# Substitutions in a minibinder against a DUF4268 protein

The target is a DUF4268 domain-containing protein from Enterobacteriaceae.

Target sequence: MPFEVIFSQKDARIQLNISRSDAVENTWLFERLSERKTHIESQFGGMLNWRLLPERKSCQVVCAKAFDGGNKELWPDIISWMIDGMTRLEKAIRPSLQELAVELKKSGLITEGGDE

Starting binder sequence: SEEEEEEFLANLLRSGKLGYIEINENGDLELRQPPGSKPLSRRDKIKLIQAALEIYEAKDDPEALKEAYEKMEKVVEDIASQ

Predicted structure:
């Protein structure tokens, strides 16, 4: 699952986290998505933080909101923010992921897992 | 074909971390899409987030935590059965 929600004492984050077992594929997917950054952000309705994390062999596209996670009076608002944000992020990115999945499959590199 | 694309997308989604709930070492809640999931509806997102926050609230009470995990498992089962 590439879409994640994180809730902490200092913020909430919604993100696409590309962390497949093959770091080369993760970087490829991230770079192809980054080429569509302006379109994706327009569809999302805001700016996103695009992060390549080589030490973790993962790539992320993140939207964060600072709030006091210990203040439960704020929780209804932040839940609404997370749900709305995740819905928009999925809609903004999923079409590109579907296209890139087809491109990656046509390369034949992933579907031919016959090596030992 | 559409079948090959759906299988490939399912594998792409599954190849990430397949765990769906974790309290990390900083005490933060991390929630991921449940195993075998299709794209989640808004209603399903609400259910998952609410169940996850019950786990977050219960982290210092073992009995409440057990109950919160049981509720999360039912939510995940309901989503997977759709």
């Amino acid at each position: 699952m590439p879409f994640e929600v994180i809730f902490s004492q200092k913020d909430a984050r919604i993100q696409l986290n590309i962390s497949r077992s093959d770091a080369v594929e993760n970087t490829w997917l991230f770079e192809r998505l980054s080429e569509r950054k302006t379109h994706i952000e327009s569809q999302f309705g805001g700016m996103l933080n695009w992060r390549l994390l080589p030490e973790r062999k993962s790539c992320q596209v993140v939207c964060a909101k600072a709030f006091d996670g210990g203040n439960k009076e704020l929780w209804p608002d932040i839940i609404s923010w997370m749900i709305d944000g995740m819905t928009r992020l999925e809609k903004a990115i999923r079409p590109s992921l579907q296209e890139l999945a087809v491109e990656l499959k046509k390369s034949g590199l992933i579907t031919e897992g016959g090596d030992e | 074909s559409e079948e090959e694309e759906e299988e490939f997308l399912a594998n792409l989604l599954r190849s990430g971390k397949l765990g769906y709930i974790e309290i990390n070492e900083n005490g933060d809640l991390e929630l991921r899409q449940p195993p075998g999931s299709k794209p989640l509806s808004r209603r399903d997102k609400i259910k998952l987030i609410q169940a996850a926050l019950e786990i977050y609230e219960a982290k210092d009470d073992p009995e409440a935590l057990k109950e919160a995990y049981e509720k999360m498992e039912k939510v995940v089962e309901d989503i997977a059965s759709q």

All structures and outcomes here come from structure prediction, with no binding measurements behind them.

## Aspartate 28 to asparagine

What happens on changing aspartate 28 to asparagine in the binder's second strand?

Result: The variant ranks far worse than the starting design, which remains the running best. Asp28 rests against target Ser8, whereas with Asn28 the binder has no reliable placement. Asparagine is similar in size but neutral, so the charge may matter, although the Ser8 contact does not explain why.

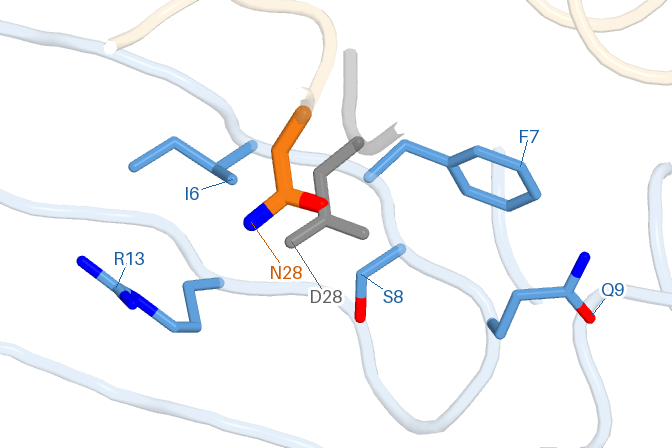
Aspartate 28 to asparagine, with the old side chain gray, the new one orange, and target Ile6, Phe7, Ser8, Gln9 and Arg13 blue. Here and below, any dashes link polar atoms that lie close in one sampled model; the text follows the consensus of the predictions, so the two can differ.

## Arginine 32 to glutamate, leucine 53 to phenylalanine

How does the binder respond to arginine 32 to glutamate in its second strand, plus leucine 53 to phenylalanine in its second helix?

Result: Predicted binding is greatly reduced. Arg32 forms a salt bridge with target Glu4, and Leu53 sits against target Phe7, Trp75 and Ile79, but the variant's position is uncertain. Repulsion between Glu32 and target Glu4 is plausible, though neither substitution is isolated.

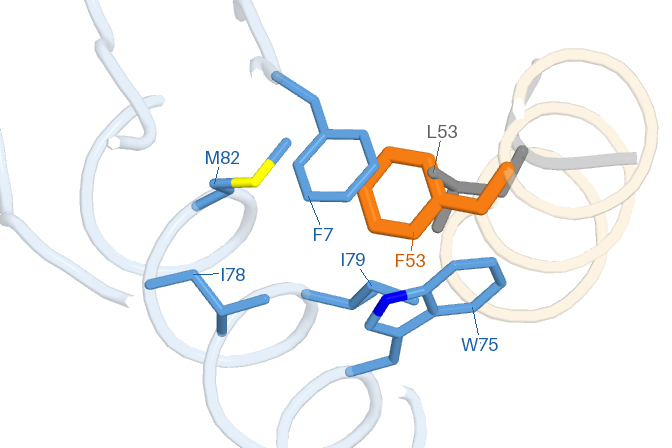
Leucine 53 to phenylalanine, with target Phe7, Trp75, Ile78, Ile79 and Met82.

## Leucine 13 to methionine, leucine 53 to alanine

What follows from leucine 13 to methionine in the binder's first helix, together with leucine 53 to alanine?

Result: The modelled interface deteriorates sharply, leaving no dependable arrangement. Leu13 has no lasting target contact. Alanine removes most of the side chain that meets target Phe7, Trp75 and Ile79, a likely cost, but Met13 could also disturb the binder's fold.

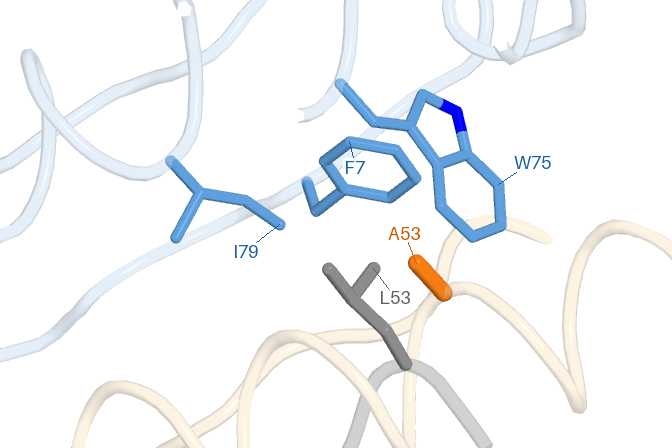
Leucine 53 to alanine, with target Phe7, Trp75 and Ile79.

## Arginine 32 to tyrosine

What does changing binder arginine 32 to tyrosine do on its own?

Result: This variant is far inferior by the score, and its docking is unresolved. Tyrosine offers bulk but cannot reproduce the salt bridge to target Glu4, which suggests that positive charge matters here.

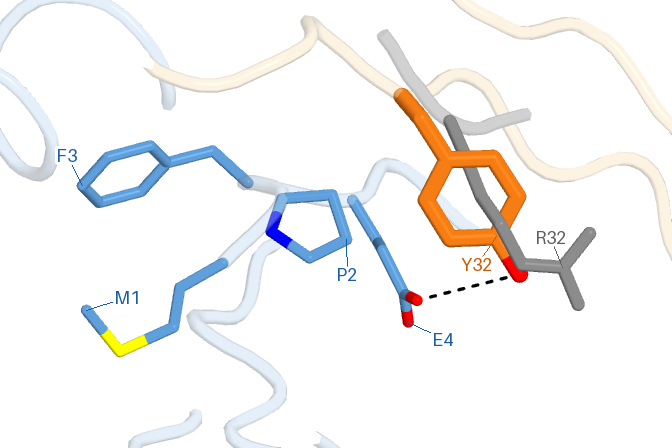
Arginine 32 to tyrosine, with target Met1, Pro2, Phe3 and Glu4.

## Glutamate 57 to aspartate

What is the effect of glutamate 57 to aspartate in the binder's second helix?

Result: The variant ranks better and becomes the running best. Asp57 keeps the salt bridge to target Lys72 and the contact with target Trp75, but no longer packs against the lysine. A shorter, less flexible side chain may hold the same charge pair more economically.

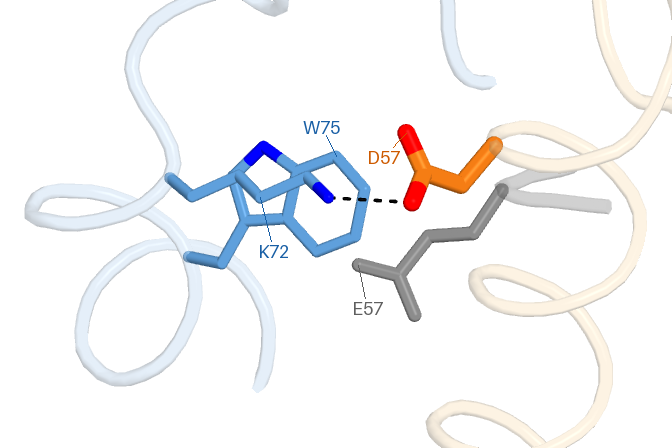
Glutamate 57 to aspartate, with target Lys72 and Trp75.

## Aspartate 28 to asparagine, alongside Asp57

With Asp57 carried forward, how does the binder take aspartate 28 to asparagine?

Result: The modelled interaction again gets much weaker. The complex in which Asp28 meets target Ser8 is no longer predicted with confidence, so Asp57 does not compensate.

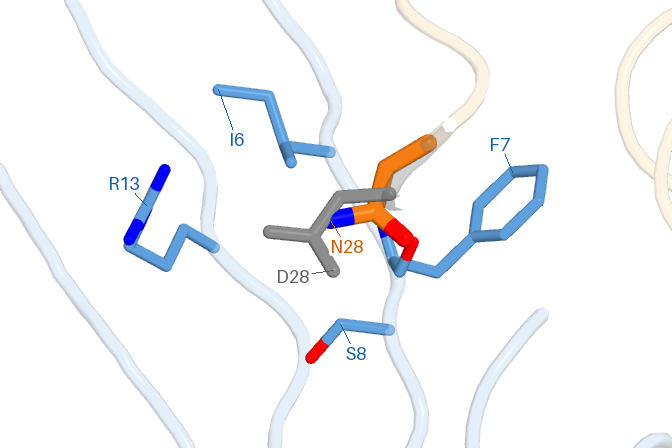
Aspartate 28 to asparagine, with target Ile6, Phe7, Ser8 and Arg13.

## Aspartate 28 to serine

What about a smaller polar residue, changing binder aspartate 28 to serine?

Result: It ranks far worse than the running best. The binder's placement becomes too doubtful to tell what replaces the contact with target Ser8. Serine and asparagine can both form hydrogen bonds, so polarity alone appears insufficient.

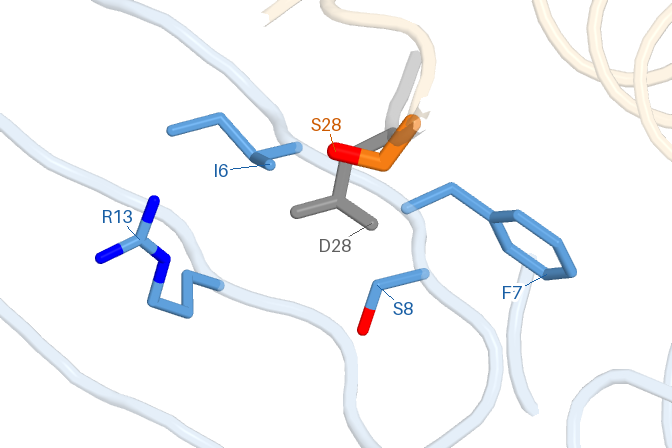
Aspartate 28 to serine, with target Ile6, Phe7, Ser8 and Arg13.

## Arginine 32 to histidine, isoleucine 46 to valine

How does arginine 32 to histidine combine with isoleucine 46 to valine in the binder's second helix?

Result: Predicted binding is sharply reduced, and no trustworthy complex emerges. Histidine, shorter and mostly neutral, probably replaces arginine poorly opposite target Glu4. Valine also trims a side chain that touches target Ile83, so either substitution could contribute.

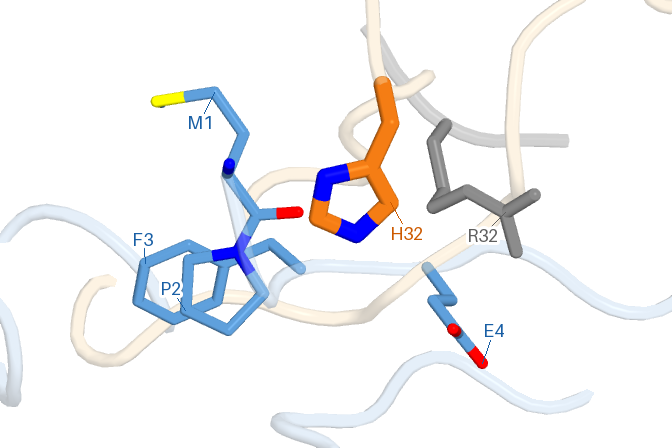
Arginine 32 to histidine, overlaid on the earlier design's pose, with target Met1, Pro2, Phe3 and Glu4.

## Leucine 31 to arginine

What comes of leucine 31 to arginine in the binder's second strand?

Result: The modelled interface deteriorates severely. Leu31 shares a backbone hydrogen bond with target Val5, while the Arg31 variant cannot be placed reliably. Arginine has the same backbone groups, so its long, charged side chain presumably upsets the strand pairing or the fold.

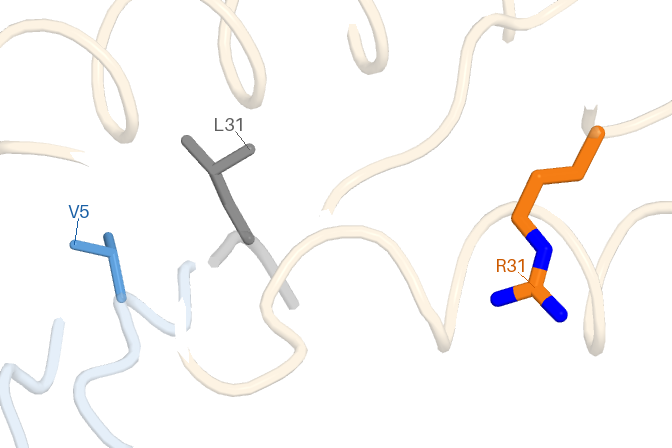
Leucine 31 to arginine, overlaid on the earlier design's pose, with target Val5.

## Aspartate 28 to alanine, arginine 42 to glutamine

Where does a binder with aspartate 28 to alanine and arginine 42 to glutamine stand?

Result: By the score it is far inferior, with an uncertain orientation. Arg42, in the second helix, lies against target Ile83 and forms a salt bridge with target Asp84, which glutamine cannot do. However, the other replacements of Asp28 beside target Ser8 are very costly alone, so the share due to Gln42 is unknown.

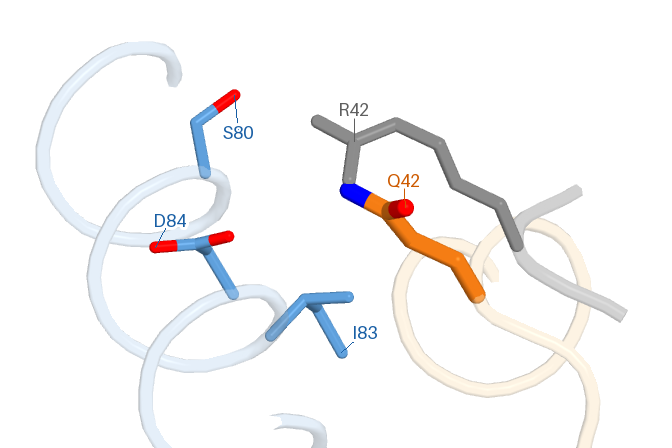
Arginine 42 to glutamine, with target Ser80, Ile83 and Asp84.

## Glutamate 30 to valine

How does glutamate 30 to valine in the binder's second strand fare?

Result: The variant ranks worse. Glu30 lies near the like charge of target Glu4, whereas Val30 packs against target Ile6. Binder Asp28 and Arg32 gain contacts with target Ile6 and Pro2, respectively, but binder Leu29 and Tyr56 lose their packing against target Phe7 and Trp75. Those aromatic contacts may be worth more than relief from repulsion.

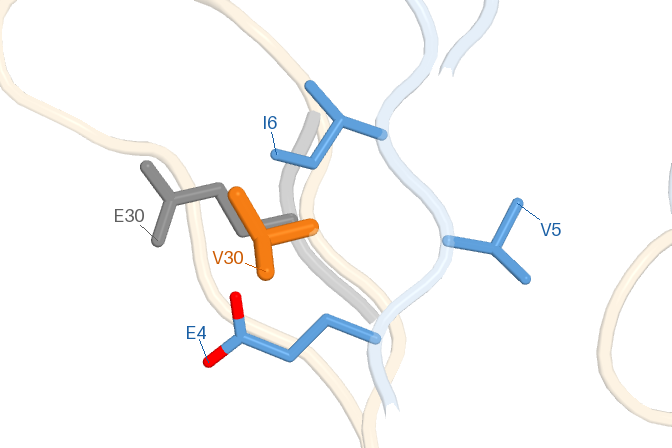
Glutamate 30 to valine, with target Glu4, Val5 and Ile6.

## Glutamine 33 to isoleucine, isoleucine 46 to arginine

What happens with glutamine 33 to isoleucine, in the loop after the binder's second strand, plus isoleucine 46 to arginine?

Result: Predicted binding is greatly improved, and both substitutions enter the running best. Gln33 touches target Met1, while Ile33 makes a backbone hydrogen bond with target Phe3 and packs against target Met86. Arg46 retains the contact with target Ile83, although binder Ile49 loses its own. Binder Gly36 gains a backbone hydrogen bond to target Arg94. Extended strand pairing and a hydrophobic anchor for the loop could explain the gain, but neither substitution can be credited separately.

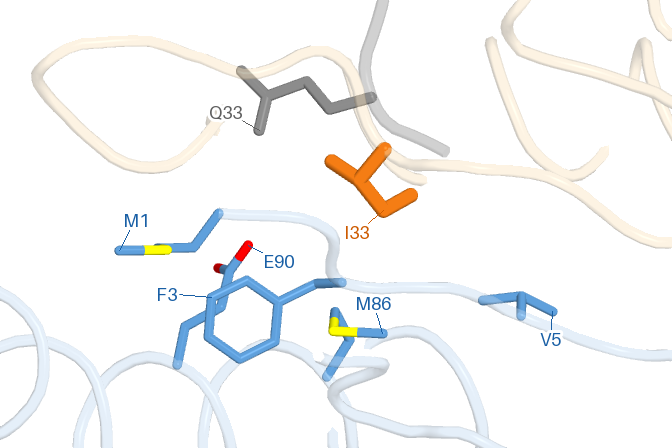
Glutamine 33 to isoleucine, with target Met1, Phe3, Val5, Met86 and Glu90.

## Serine 37 to glycine, leucine 53 to phenylalanine

How does this binder respond to serine 37 to glycine in the loop, together with leucine 53 to phenylalanine?

Result: Predicted binding is essentially unchanged, and the running best stays. Gly37, like serine, only grazes target Arg94. Phe53 keeps leucine's partners and adds target Ile78 and Met82, while binder Leu31 and Gln50 gain packing against target Val5 and Ile79. The extra contacts bring no net benefit. This tolerance hints that Glu32 drives the earlier loss involving Phe53, though the surrounding sequence differs.

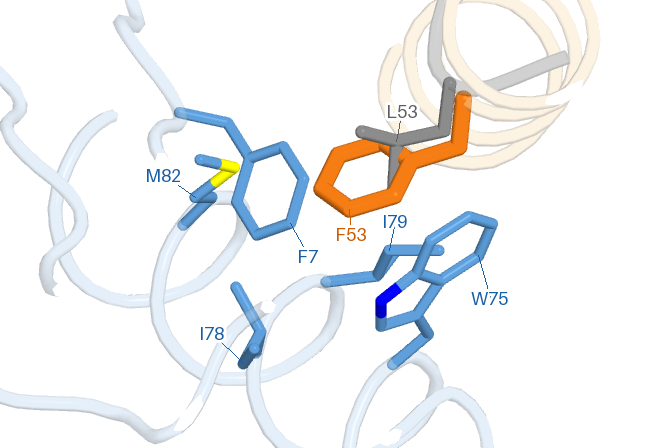
Leucine 53 to phenylalanine, with target Phe7, Trp75, Ile78, Ile79 and Met82.

## Serine 37 to glutamine, arginine 46 to tryptophan

What do serine 37 to glutamine and arginine 46 to tryptophan do to the binder?

Result: The modelled interaction gets much weaker. Gln37 loses the faint contact with target Arg94. Trp46 reaches target Ile79 and Ser80 as well as Ile83, binder Lys45 gains a hydrogen bond to target Thr87, and binder Ile49 regains target Ile83. These mostly added contacts do not explain the decline.

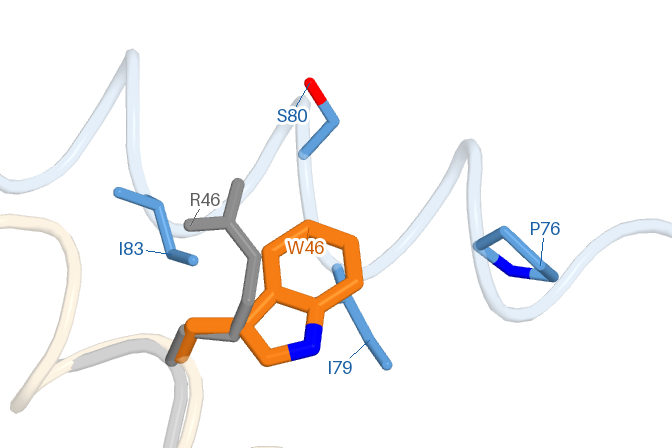
Arginine 46 to tryptophan, with target Pro76, Ile79, Ser80 and Ile83.

## Glutamine 50 to glutamate

What is the effect of glutamine 50 to glutamate in the binder's second helix?

Result: The variant ranks about the same and is not carried forward. Both side chains merely brush target Ile79, so the position seems peripheral enough to accept a negative charge.

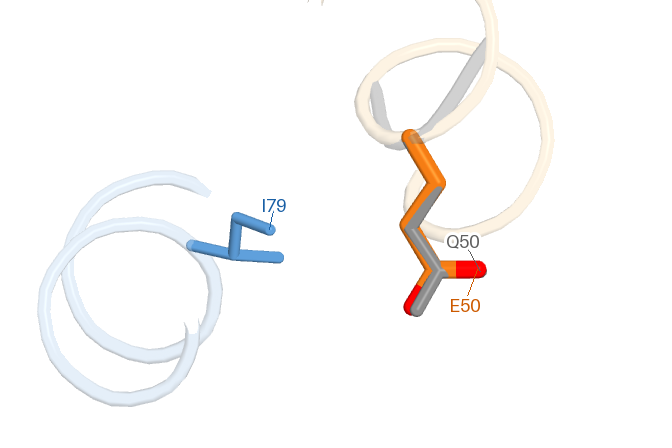
Glutamine 50 to glutamate, with target Ile79.

## Lysine 45 to leucine, glutamate 73 to arginine

What follows from lysine 45 to leucine in the binder's second helix and glutamate 73 to arginine in its third?

Result: The variant is roughly level by the score, and neither substitution is kept. Leu45 gives up lysine's salt bridge to target Glu90 but still lies against target Ile83 and Met86, and binder Ile49 regains target Ile83. Binder position 73 has no persistent target contact either way. Hydrophobic packing may offset the lost charge pair.

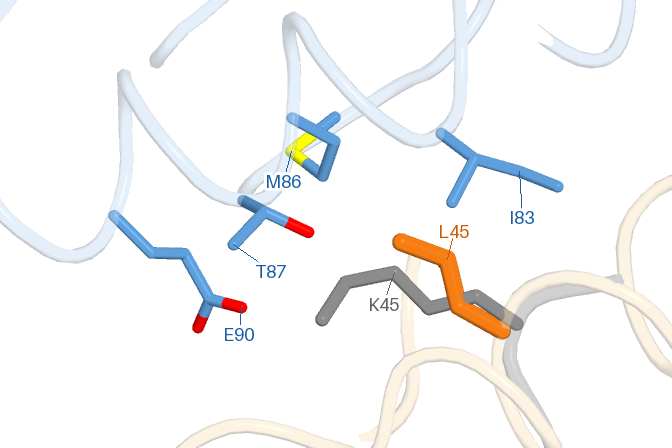
Lysine 45 to leucine, with target Ile83, Met86, Thr87 and Glu90.

## Serine 37 to alanine, leucine 53 to tyrosine

How does a binder with serine 37 to alanine and leucine 53 to tyrosine compare?

Result: It ranks far worse. Ala37 loses the light touch on target Arg94, and Tyr53 keeps target Phe7 and Trp75 but loses Ile79. Since phenylalanine is tolerated, tyrosine's hydroxyl may suit this hydrophobic patch poorly, although Ala37 could contribute.

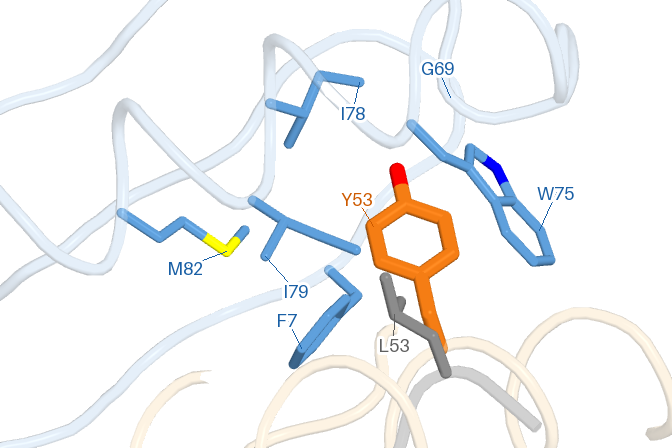
Leucine 53 to tyrosine, with target Phe7, Gly69, Trp75, Ile78, Ile79 and Met82.

## Isoleucine 33 to serine, serine 37 to valine

What comes of isoleucine 33 to serine and serine 37 to valine, both in the binder's loop?

Result: The modelled interface deteriorates, and the binder shifts. Ser33 only skims target Pro2 and Phe3, losing the backbone bond to Phe3 and the packing against target Met86. Val37 has no stable partner, and binder Gly36 and Pro39 lose hold of target Arg94. This fits Ile33 anchoring the loop, without excluding an effect of Val37.

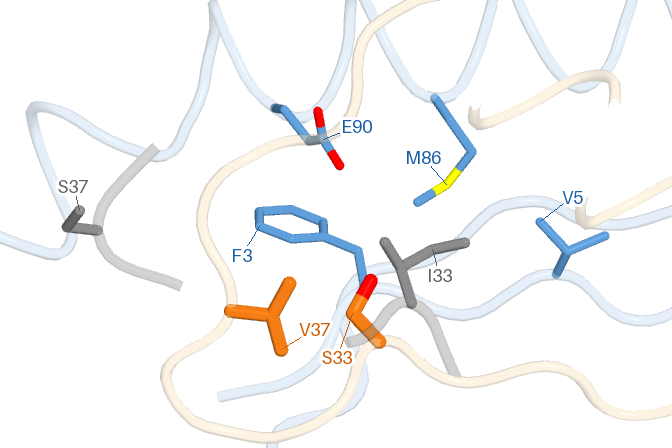
Isoleucine 33 to serine and serine 37 to valine, with target Phe3, Val5, Met86 and Glu90.

## Leucine 29 to methionine, aspartate 57 to tryptophan

What happens when leucine 29 to methionine in the binder's second strand accompanies aspartate 57 to tryptophan?

Result: Predicted binding is reduced. Met29 preserves both the backbone hydrogen bond and the packing with target Phe7. Trp57 lies against target Gly70, Lys72 and Trp75, and binder Gln50 gains packing with target Ile79, but the salt bridge to Lys72 disappears. Its loss is a plausible cause, though Met29 is not tested alone.

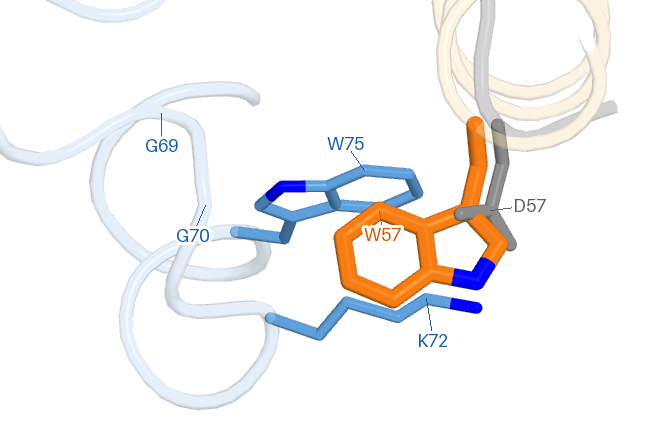
Aspartate 57 to tryptophan, with target Gly69, Gly70, Lys72 and Trp75.

## The final design

The overall best carries glutamine 33 to isoleucine, isoleucine 46 to arginine and glutamate 57 to aspartate. It ranks far better than the start, and its interface is predicted with confidence.

Final binder sequence: SEEEEEEFLANLLRSGKLGYIEINENGDLELRIPPGSKPLSRRDKRKLIQAALEIYDAKDDPEALKEAYEKMEKVVEDIASQ

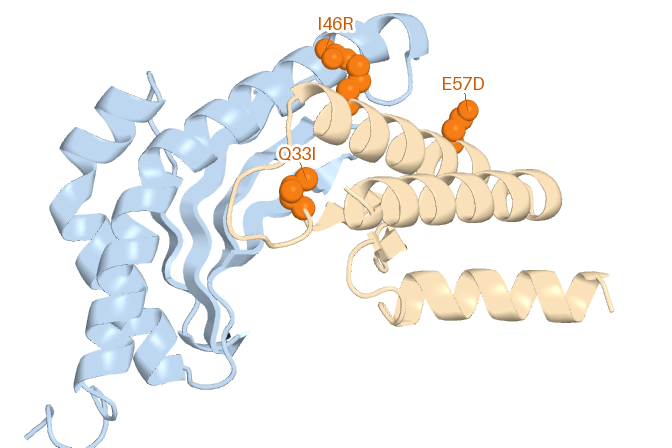
The whole final complex, with the target pale blue, the binder pale orange and side chains that differ from the start as orange spheres.

## What this target wants from a binder

The predictions favor a binder strand that pairs with the target's N-terminal strand, through backbone bonds from binder Leu29, Leu31 and Ile33 to target Phe7, Val5 and Phe3. Along this stretch they prefer aspartate at 28, arginine at 32 opposite target Glu4, and hydrophobic side chains at 31 and 33. The following loop holds target Arg94 through binder Gly36 and Pro39.

On the binder's second helix, they favor leucine or phenylalanine at 53, which joins Ile49 and Tyr56 in covering the patch of target Phe7, Trp75, Ile79 and Met82. Charge pairs flank it, with binder Asp57 facing target Lys72 and binder Arg42 facing target Asp84. Support for binder Ile33, Arg42, Arg46 and the preference at 53 comes only from paired substitutions. Binder positions 45 and 50 appear more tolerant.

The predictions argue against neutralizing binder position 28 or 32, or placing arginine at 31 or valine at 30. Less directly, they disfavor serine at 33, tryptophan at 46 or 57, and alanine or tyrosine at 53. Bulkier side chains can touch more of this target without improving predicted binding.